The target is a DegV family protein from an Anaerolineae bacterium: MKAITKALDDLMPRTFVTAGLDTLEFLRRSGRMNVFLAGIGSLLQLKPILTIKQGLPGSEKVRTSKKANERLIKMLKDNLPIERFAMLHTNVAEKAEAFRIQVMDFLPKHKVFSMDITPVIGAHIGPGAVGYALVSERTIQ

The starting design is a 65-residue minibinder: QDEELMEFFVNQLTSLGNSLFSMIYEELPKKFGDKKKIEKIIKKEKKKFRKLAKKAFKKFVKENQ

The predicted pose of the binder on its target:
Amino acid sequence: MKAITKALDDLMPRTFVTAGLDTLEFLRRSGRMNVFLAGIGSLLQLKPILTIKQGLPGSEKVRTSKKANERLIKMLKDNLPIERFAMLHTNVAEKAEAFRIQVMDFLPKHKVFSMDITPVIGAHIGPGAVGYALVSERTIQ
Amino acid sequence: QDEELMEFFVNQLTSLGNSLFSMIYEELPKKFGDKKKIEKIIKKEKKKFRKLAKKAFKKFVKENQ
């Protein structure tokens, strides 16, 4: 009854989820490259980073895959120590593994998982998304 | 075009939200064994999250115009 809700209230402030998306790959696969004609071509130069902080969705933008990777690592480090961690990806297990290796020294020895979320995300964005979900030992900033 | 971008962002945020709820689902199981009640509560939170994702998209568009 209230015990499950209390457990959610204890967990949610310590949760953080993020992923870097590849909007160009989605548009190329869908054949919708004509969106350039509609004046949104500047968005095609961006790599969106979606975030969920304490259950609240948000977003950031960067211009390159390198900057997206650096931003994902920085946000991970900002939430140390990590209690639980999961890699998230859409059909790009090799990229997800490369990221995990980059940050493995910051991850706990247990409760580390990897999730291919392609059945939900891949149908809408195509392959190329890499991110993670974590529970920090502290409240997410 | 705007509708396609909204669908894109809302679906991405919803998919990320589902991963959050999966992680929470793994944290809650031992106190009851009543998995059906936990699933029911999480289903309600997913509905709330979808509304929040629409708000996040509108903010994203506003900040990039």

The site is largely hydrophobic. The binder's first helix lies across target strand residues V17, A19 and L50, between the loop bearing H124 and I125 and a patch around R84. Its second helix meets target I4 and P57. Every structure and binding effect here is computed, not measured. Each variant is compared with the template, the best design so far.

What happens with L13F/S19P/A53V? Binder L13 packs on target L50 and P57, S19 rests on target L88, and A53 grazes target P57.

Prediction: The combination is deleterious, and no reliable pose emerges. Proline is the likeliest cause, since it breaks backbone hydrogen bonding in mid-helix, though the two bulkier side chains may contribute.

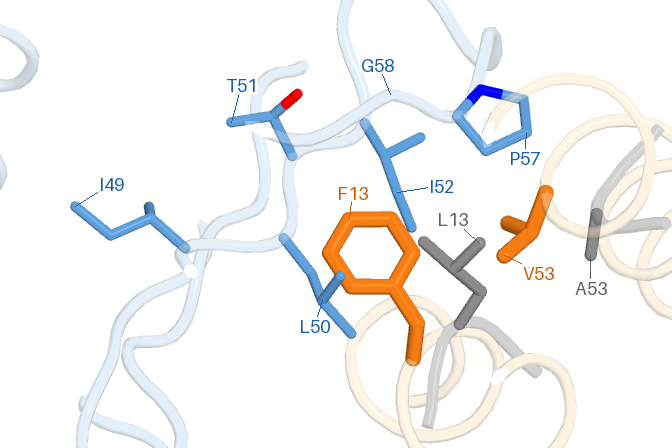
L13F and A53V overlaid on the template's pose near target L50, I52 and P57, with old side chains gray, new ones orange and target residues blue. Throughout, dashed lines are the polar contacts of just the one model drawn; the text goes by what most predictions agree on, which may be fewer bonds.

How does L16P/E27Q/K37M fare? Binder L16 covers target V17, A19 and L50. E27 forms a salt bridge with target R84 but also lies near the like-charged E83, and K37 touches target M1.

Prediction: Affinity is expected to fall, and the binder's placement becomes uncertain. Proline probably both distorts the helix and removes a central hydrophobic contact, so we learn little about the other mutations.

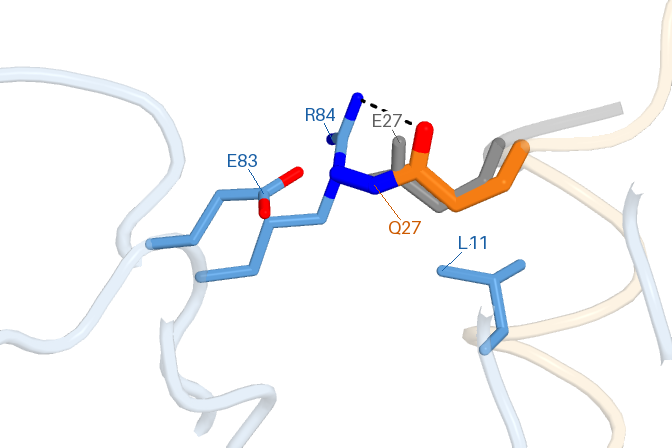
E27Q beside target L11, E83 and R84.

What about Q12S/L20M? Binder Q12 lies against target L21, L50 and I125, and L20 against target T15 and V17.

Prediction: The pair is beneficial and becomes the template. S12 hydrogen-bonds to the backbone of target H124 and still touches I125. M20 keeps the leucine's partners and adds target M12, I52 and G55. A short polar group may suit the loop, and a flexible hydrophobe the pocket, but their shares cannot be separated.

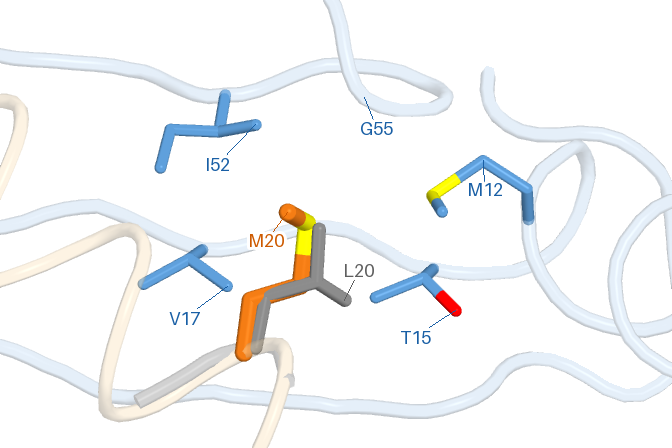
L20M among target M12, T15, V17, I52 and G55.

With binder M20 settled among those residues, what does M20F do?

Prediction: It is expected to reduce affinity. Phenylalanine touches the same target residues, so the contacts do not explain the loss. Perhaps a rigid ring fits less comfortably than a chain that can bend.

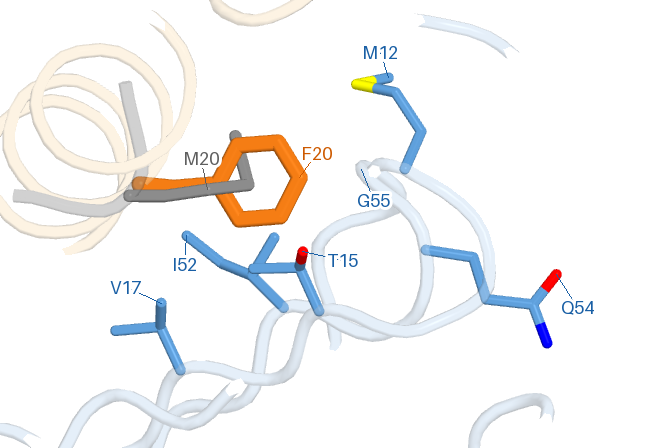
M20F with target M12, T15, V17 and I52.

What follows from F21L/E27K? Binder F21 only brushes target M12, while E27 packs on target L11 and pairs with R84.

Prediction: The loss is large, with no dependable model of the complex. Lysine replaces an attraction to target R84 with a likely repulsion, and shrinking F21 may also disturb the binder's own packing.

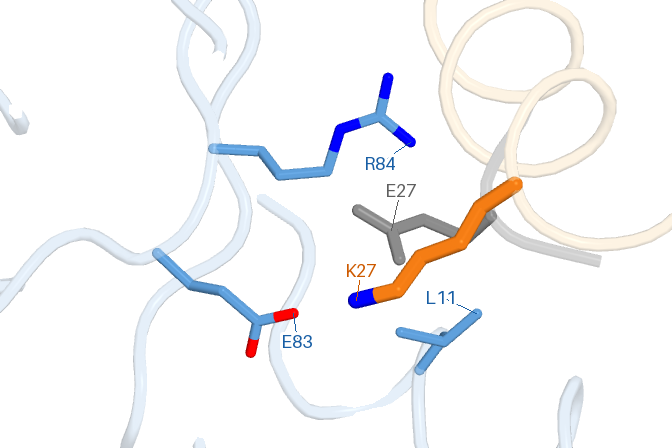
E27K next to target L11, E83 and R84.

How about L28H/F49M? Binder L28, in the loop between the helices, touches target L8, and F49 lies on target I52 and P57.

Prediction: This variant is deleterious and lacks a convincing pose. Histidine brings polarity to a hydrophobic contact, and methionine gives up a ring that can stack on proline. Either could be responsible.

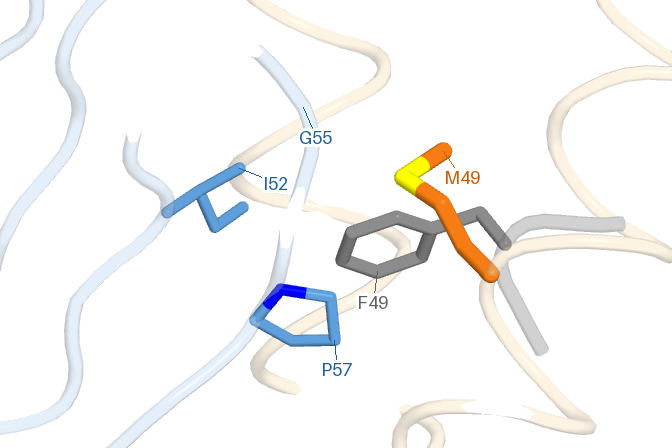
F49M overlaid on the template's pose, near target I52, G55 and P57.

Binder A56 also sits against target P57. What is the effect of A56L?

Prediction: A loss is expected, although leucine keeps target P57 and adds G58. New contacts appear elsewhere too, suggesting that the extra bulk shifts the binder instead of filling a cavity.

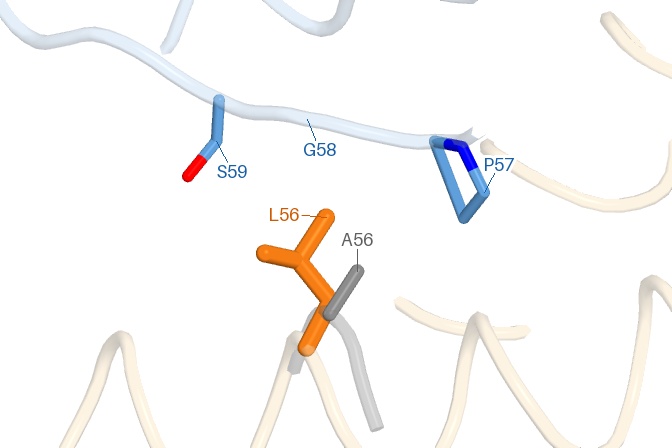
A56L beside target P57, G58 and S59.

One helical turn away, binder L52 touches the same proline. Where does L52T lead?

Prediction: The mutation is deleterious. Threonine still reaches target P57, but binder I24 loses target M12. Being shorter, more polar and less suited to a helix, threonine probably makes a poorer cover for the proline.

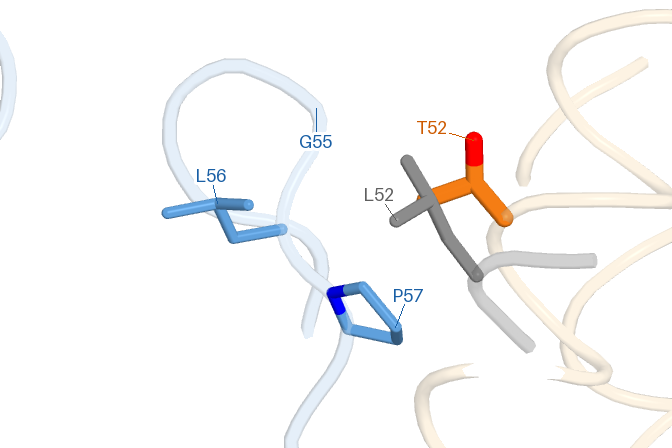
L52T with target G55, L56 and P57.

And the pair I38L/L52T? Binder I38 packs on target I4, and the template still has L52 on target P57.

Prediction: Affinity is expected to drop sharply, and the pose can no longer be trusted. Since L52T alone costs less, I38L appears to add harm in this setting, perhaps because the shape of the side chain matters near target I4.

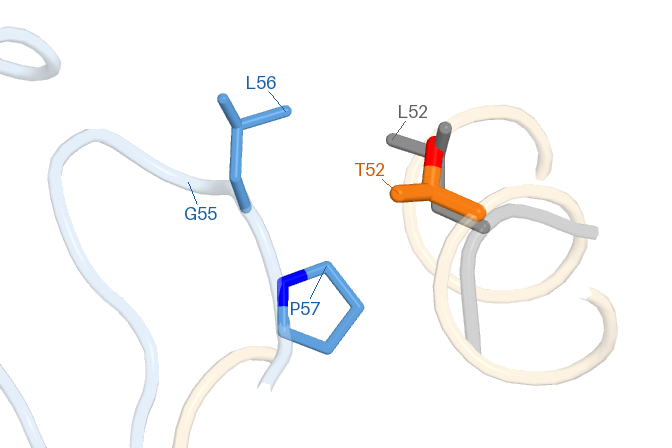
L52T overlaid on the template's pose, near target G55, L56 and P57.

What does S19A do, where the binder's serine rests on target L88?

Prediction: It brings a large gain and is carried forward. Alanine keeps the same partner, while binder L28 moves from target L8 to A7. The likely benefit is twofold: no hydroxyl is pressed against a hydrophobic surface, and alanine favors the helix.

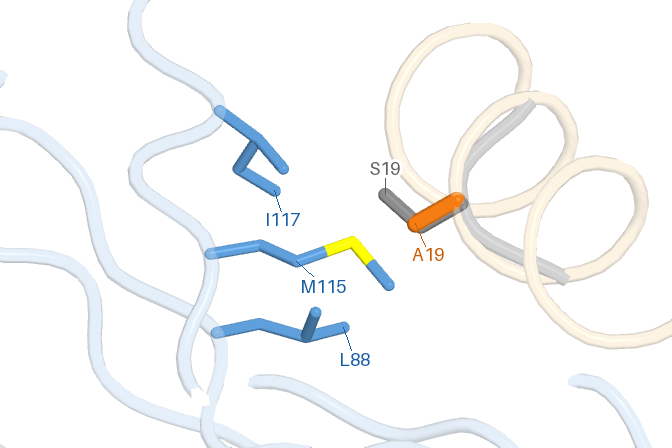
S19A facing target L88, M115 and I117.

What comes of E4K/A56E? Binder E4 touches target R32 and hydrogen-bonds to the backbone of M33, while A56 contacts target P57.

Prediction: Together they are deleterious. K4 loses that hydrogen bond and hardly meets the like-charged target R32. E56 adds contact with target G58 and hydrogen bonds to S59. Either mutation may be at fault, though the result agrees with A56L in suggesting that position 56 prefers to stay small.

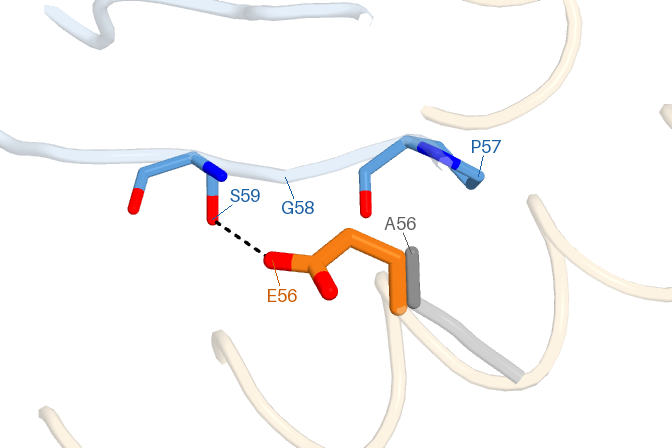
A56E near target P57, G58 and S59.

How does N11G/E27I compare? Binder N11 touches target G122 and A123, hydrogen-bonding to the former's backbone. E27 still lies by target L11, E83 and R84.

Prediction: The pair is expected to enhance affinity and becomes the template. G11 merely grazes target H124, and I27 packs on target L11 and R84. Hydrophobic packing and relief from the repulsion of target E83 may outweigh the lost salt bridge, though glycine's part is unresolved.

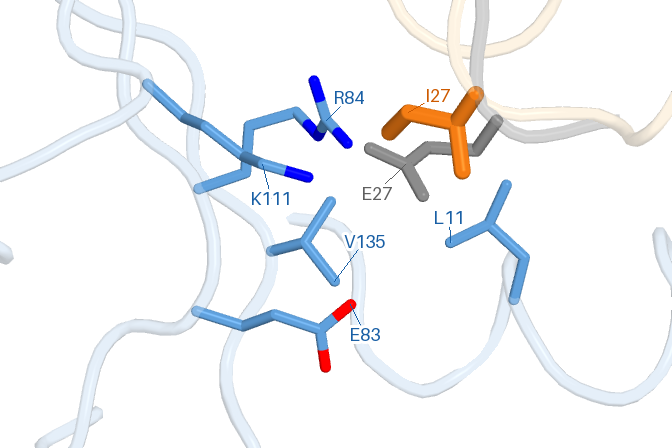
E27I among target L11, E83, R84 and V135.

What of L16F/I27D? Binder L16 contacts target V17, A19, L50 and I125, and I27 lies on target L11 and R84.

Prediction: The variant is strongly deleterious. F16 trades target I125 for L88 and I117, and binder S12 loses its hydrogen bond to target H124. D27 restores a salt bridge to target R84 but leaves L11. The ring may displace the helix, and aspartate is probably too short and polar to pack here.

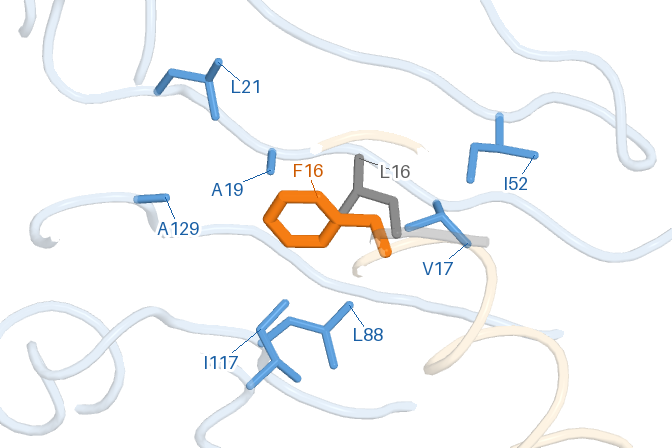
L16F among target V17, A19, L21, L88 and I117.

What does E7K/K31Q/K44E change? Binder E7 skims target H124, and K31 and K44 have no lasting target contact.

Prediction: The effect is neutral, so the template stays. None of the new side chains engages the target steadily, which probably explains why their charges matter little in combination.

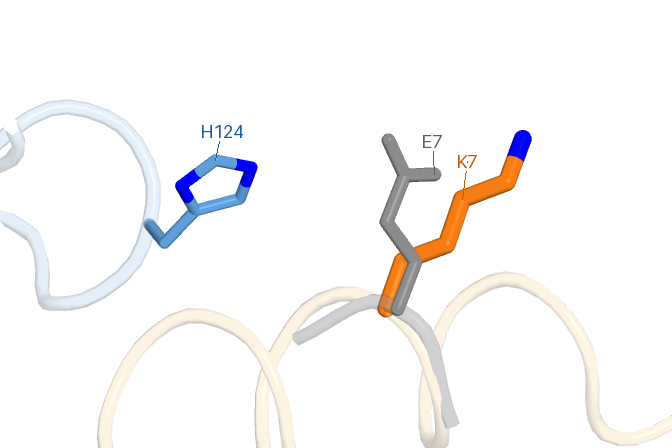
E7K near target H124.

And E7K/T14L/I24L? Binder E7 again skims target H124, T14 has no steady partner, and I24 packs on target L8, L11 and M12.

Prediction: This set is beneficial and is adopted. Binder L24 keeps target L11 and M12, while K7 and L14 stay off the interface. Binder F8 picks up target L24 and L27, and the hydrogen bond from S12 moves to the backbone of target I125. The contacts offer no clear cause, but leucine favors helices more than threonine or isoleucine does, which may help.

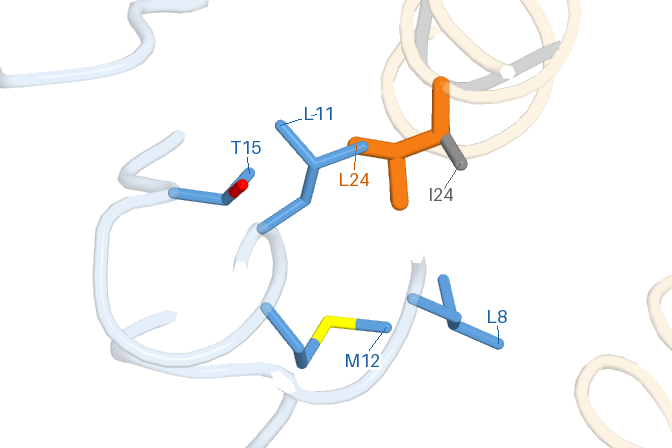
I24L beside target L8, L11, M12 and T15.

How does E3K/M20K perform? Binder E3 makes no stable target contact, whereas M20 packs on target M12, T15, V17 and I52.

Prediction: A large loss is expected. K3 stays clear of the target, K20 retains only target V17, and S12 loses its hydrogen bond. Placing a charge in a hydrophobic pocket is the probable cost.

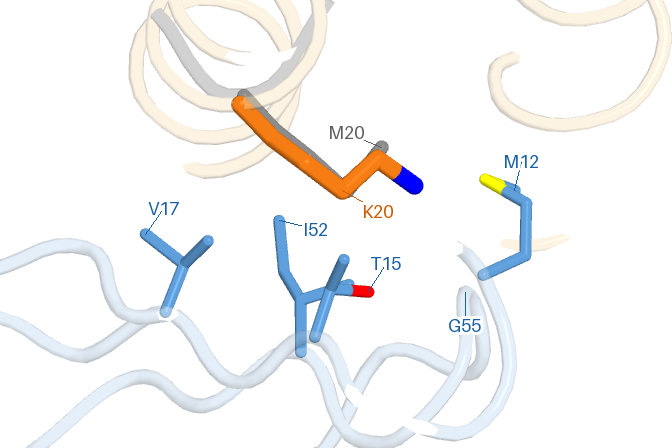
M20K with target M12, T15, V17 and I52.

What happens with M20I/M23L? Binder M20 occupies that same pocket, and M23 lies on target A133, L134 and V135.

Prediction: Affinity is expected to be greatly reduced. I20 no longer reaches target M12 or I52, L23 exchanges target V135 for R84 and F113, and the S12 hydrogen bond disappears. Branched side chains may lack methionine's reach and adaptability, though neither mutation is tested alone.

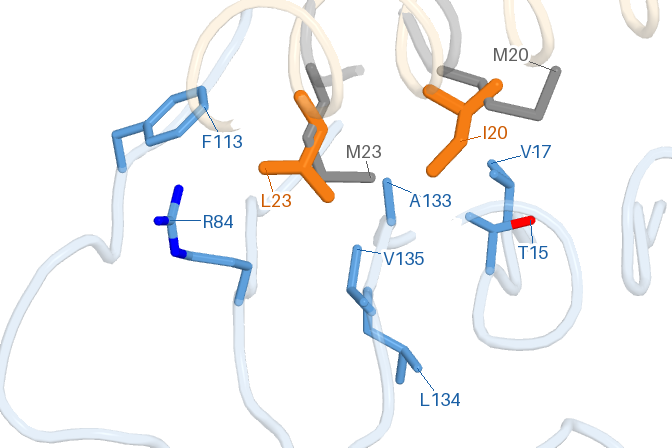
M20I and M23L near target T15, V17, R84, A133 and V135.

The best design carries E7K/N11G/Q12S/T14L/S19A/L20M/I24L/E27I, and is predicted to bind far better than the start, with a confidently modelled interface: QDEELMKFFVGSLLSLGNAMFSMLYEILPKKFGDKKKIEKIIKKEKKKFRKLAKKAFKKFVKENQ

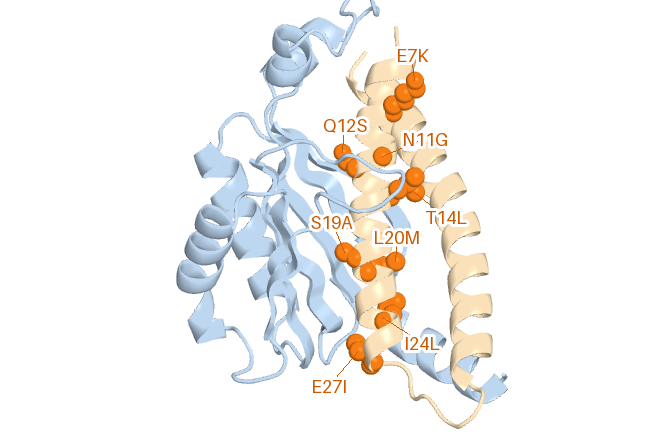
The final complex, with the target pale blue, the binder pale orange and side chains that differ from the start as orange spheres.

What, then, does this target want? The predictions favor an unbroken first helix with a closely fitted hydrophobic face: binder F8, L13 and L16 over target L21, L50 and V17, a small nonpolar residue at 19 against target L88, and flexible methionines at 20 and 23. In combination with other mutations, they also favor serine at 12, bonding to the backbone of the target's H124–I125 loop, and hydrophobic side chains at 24 and 27 by target L11. On the second helix, they favor keeping I38 on target I4, and F49, L52 and a small A56 around target P57.

The predictions argue against proline within the first helix, a ring or a charge at 20, threonine at 52 and bulk at 56. Extra contacts, even a salt bridge, do not by themselves bring a predicted gain.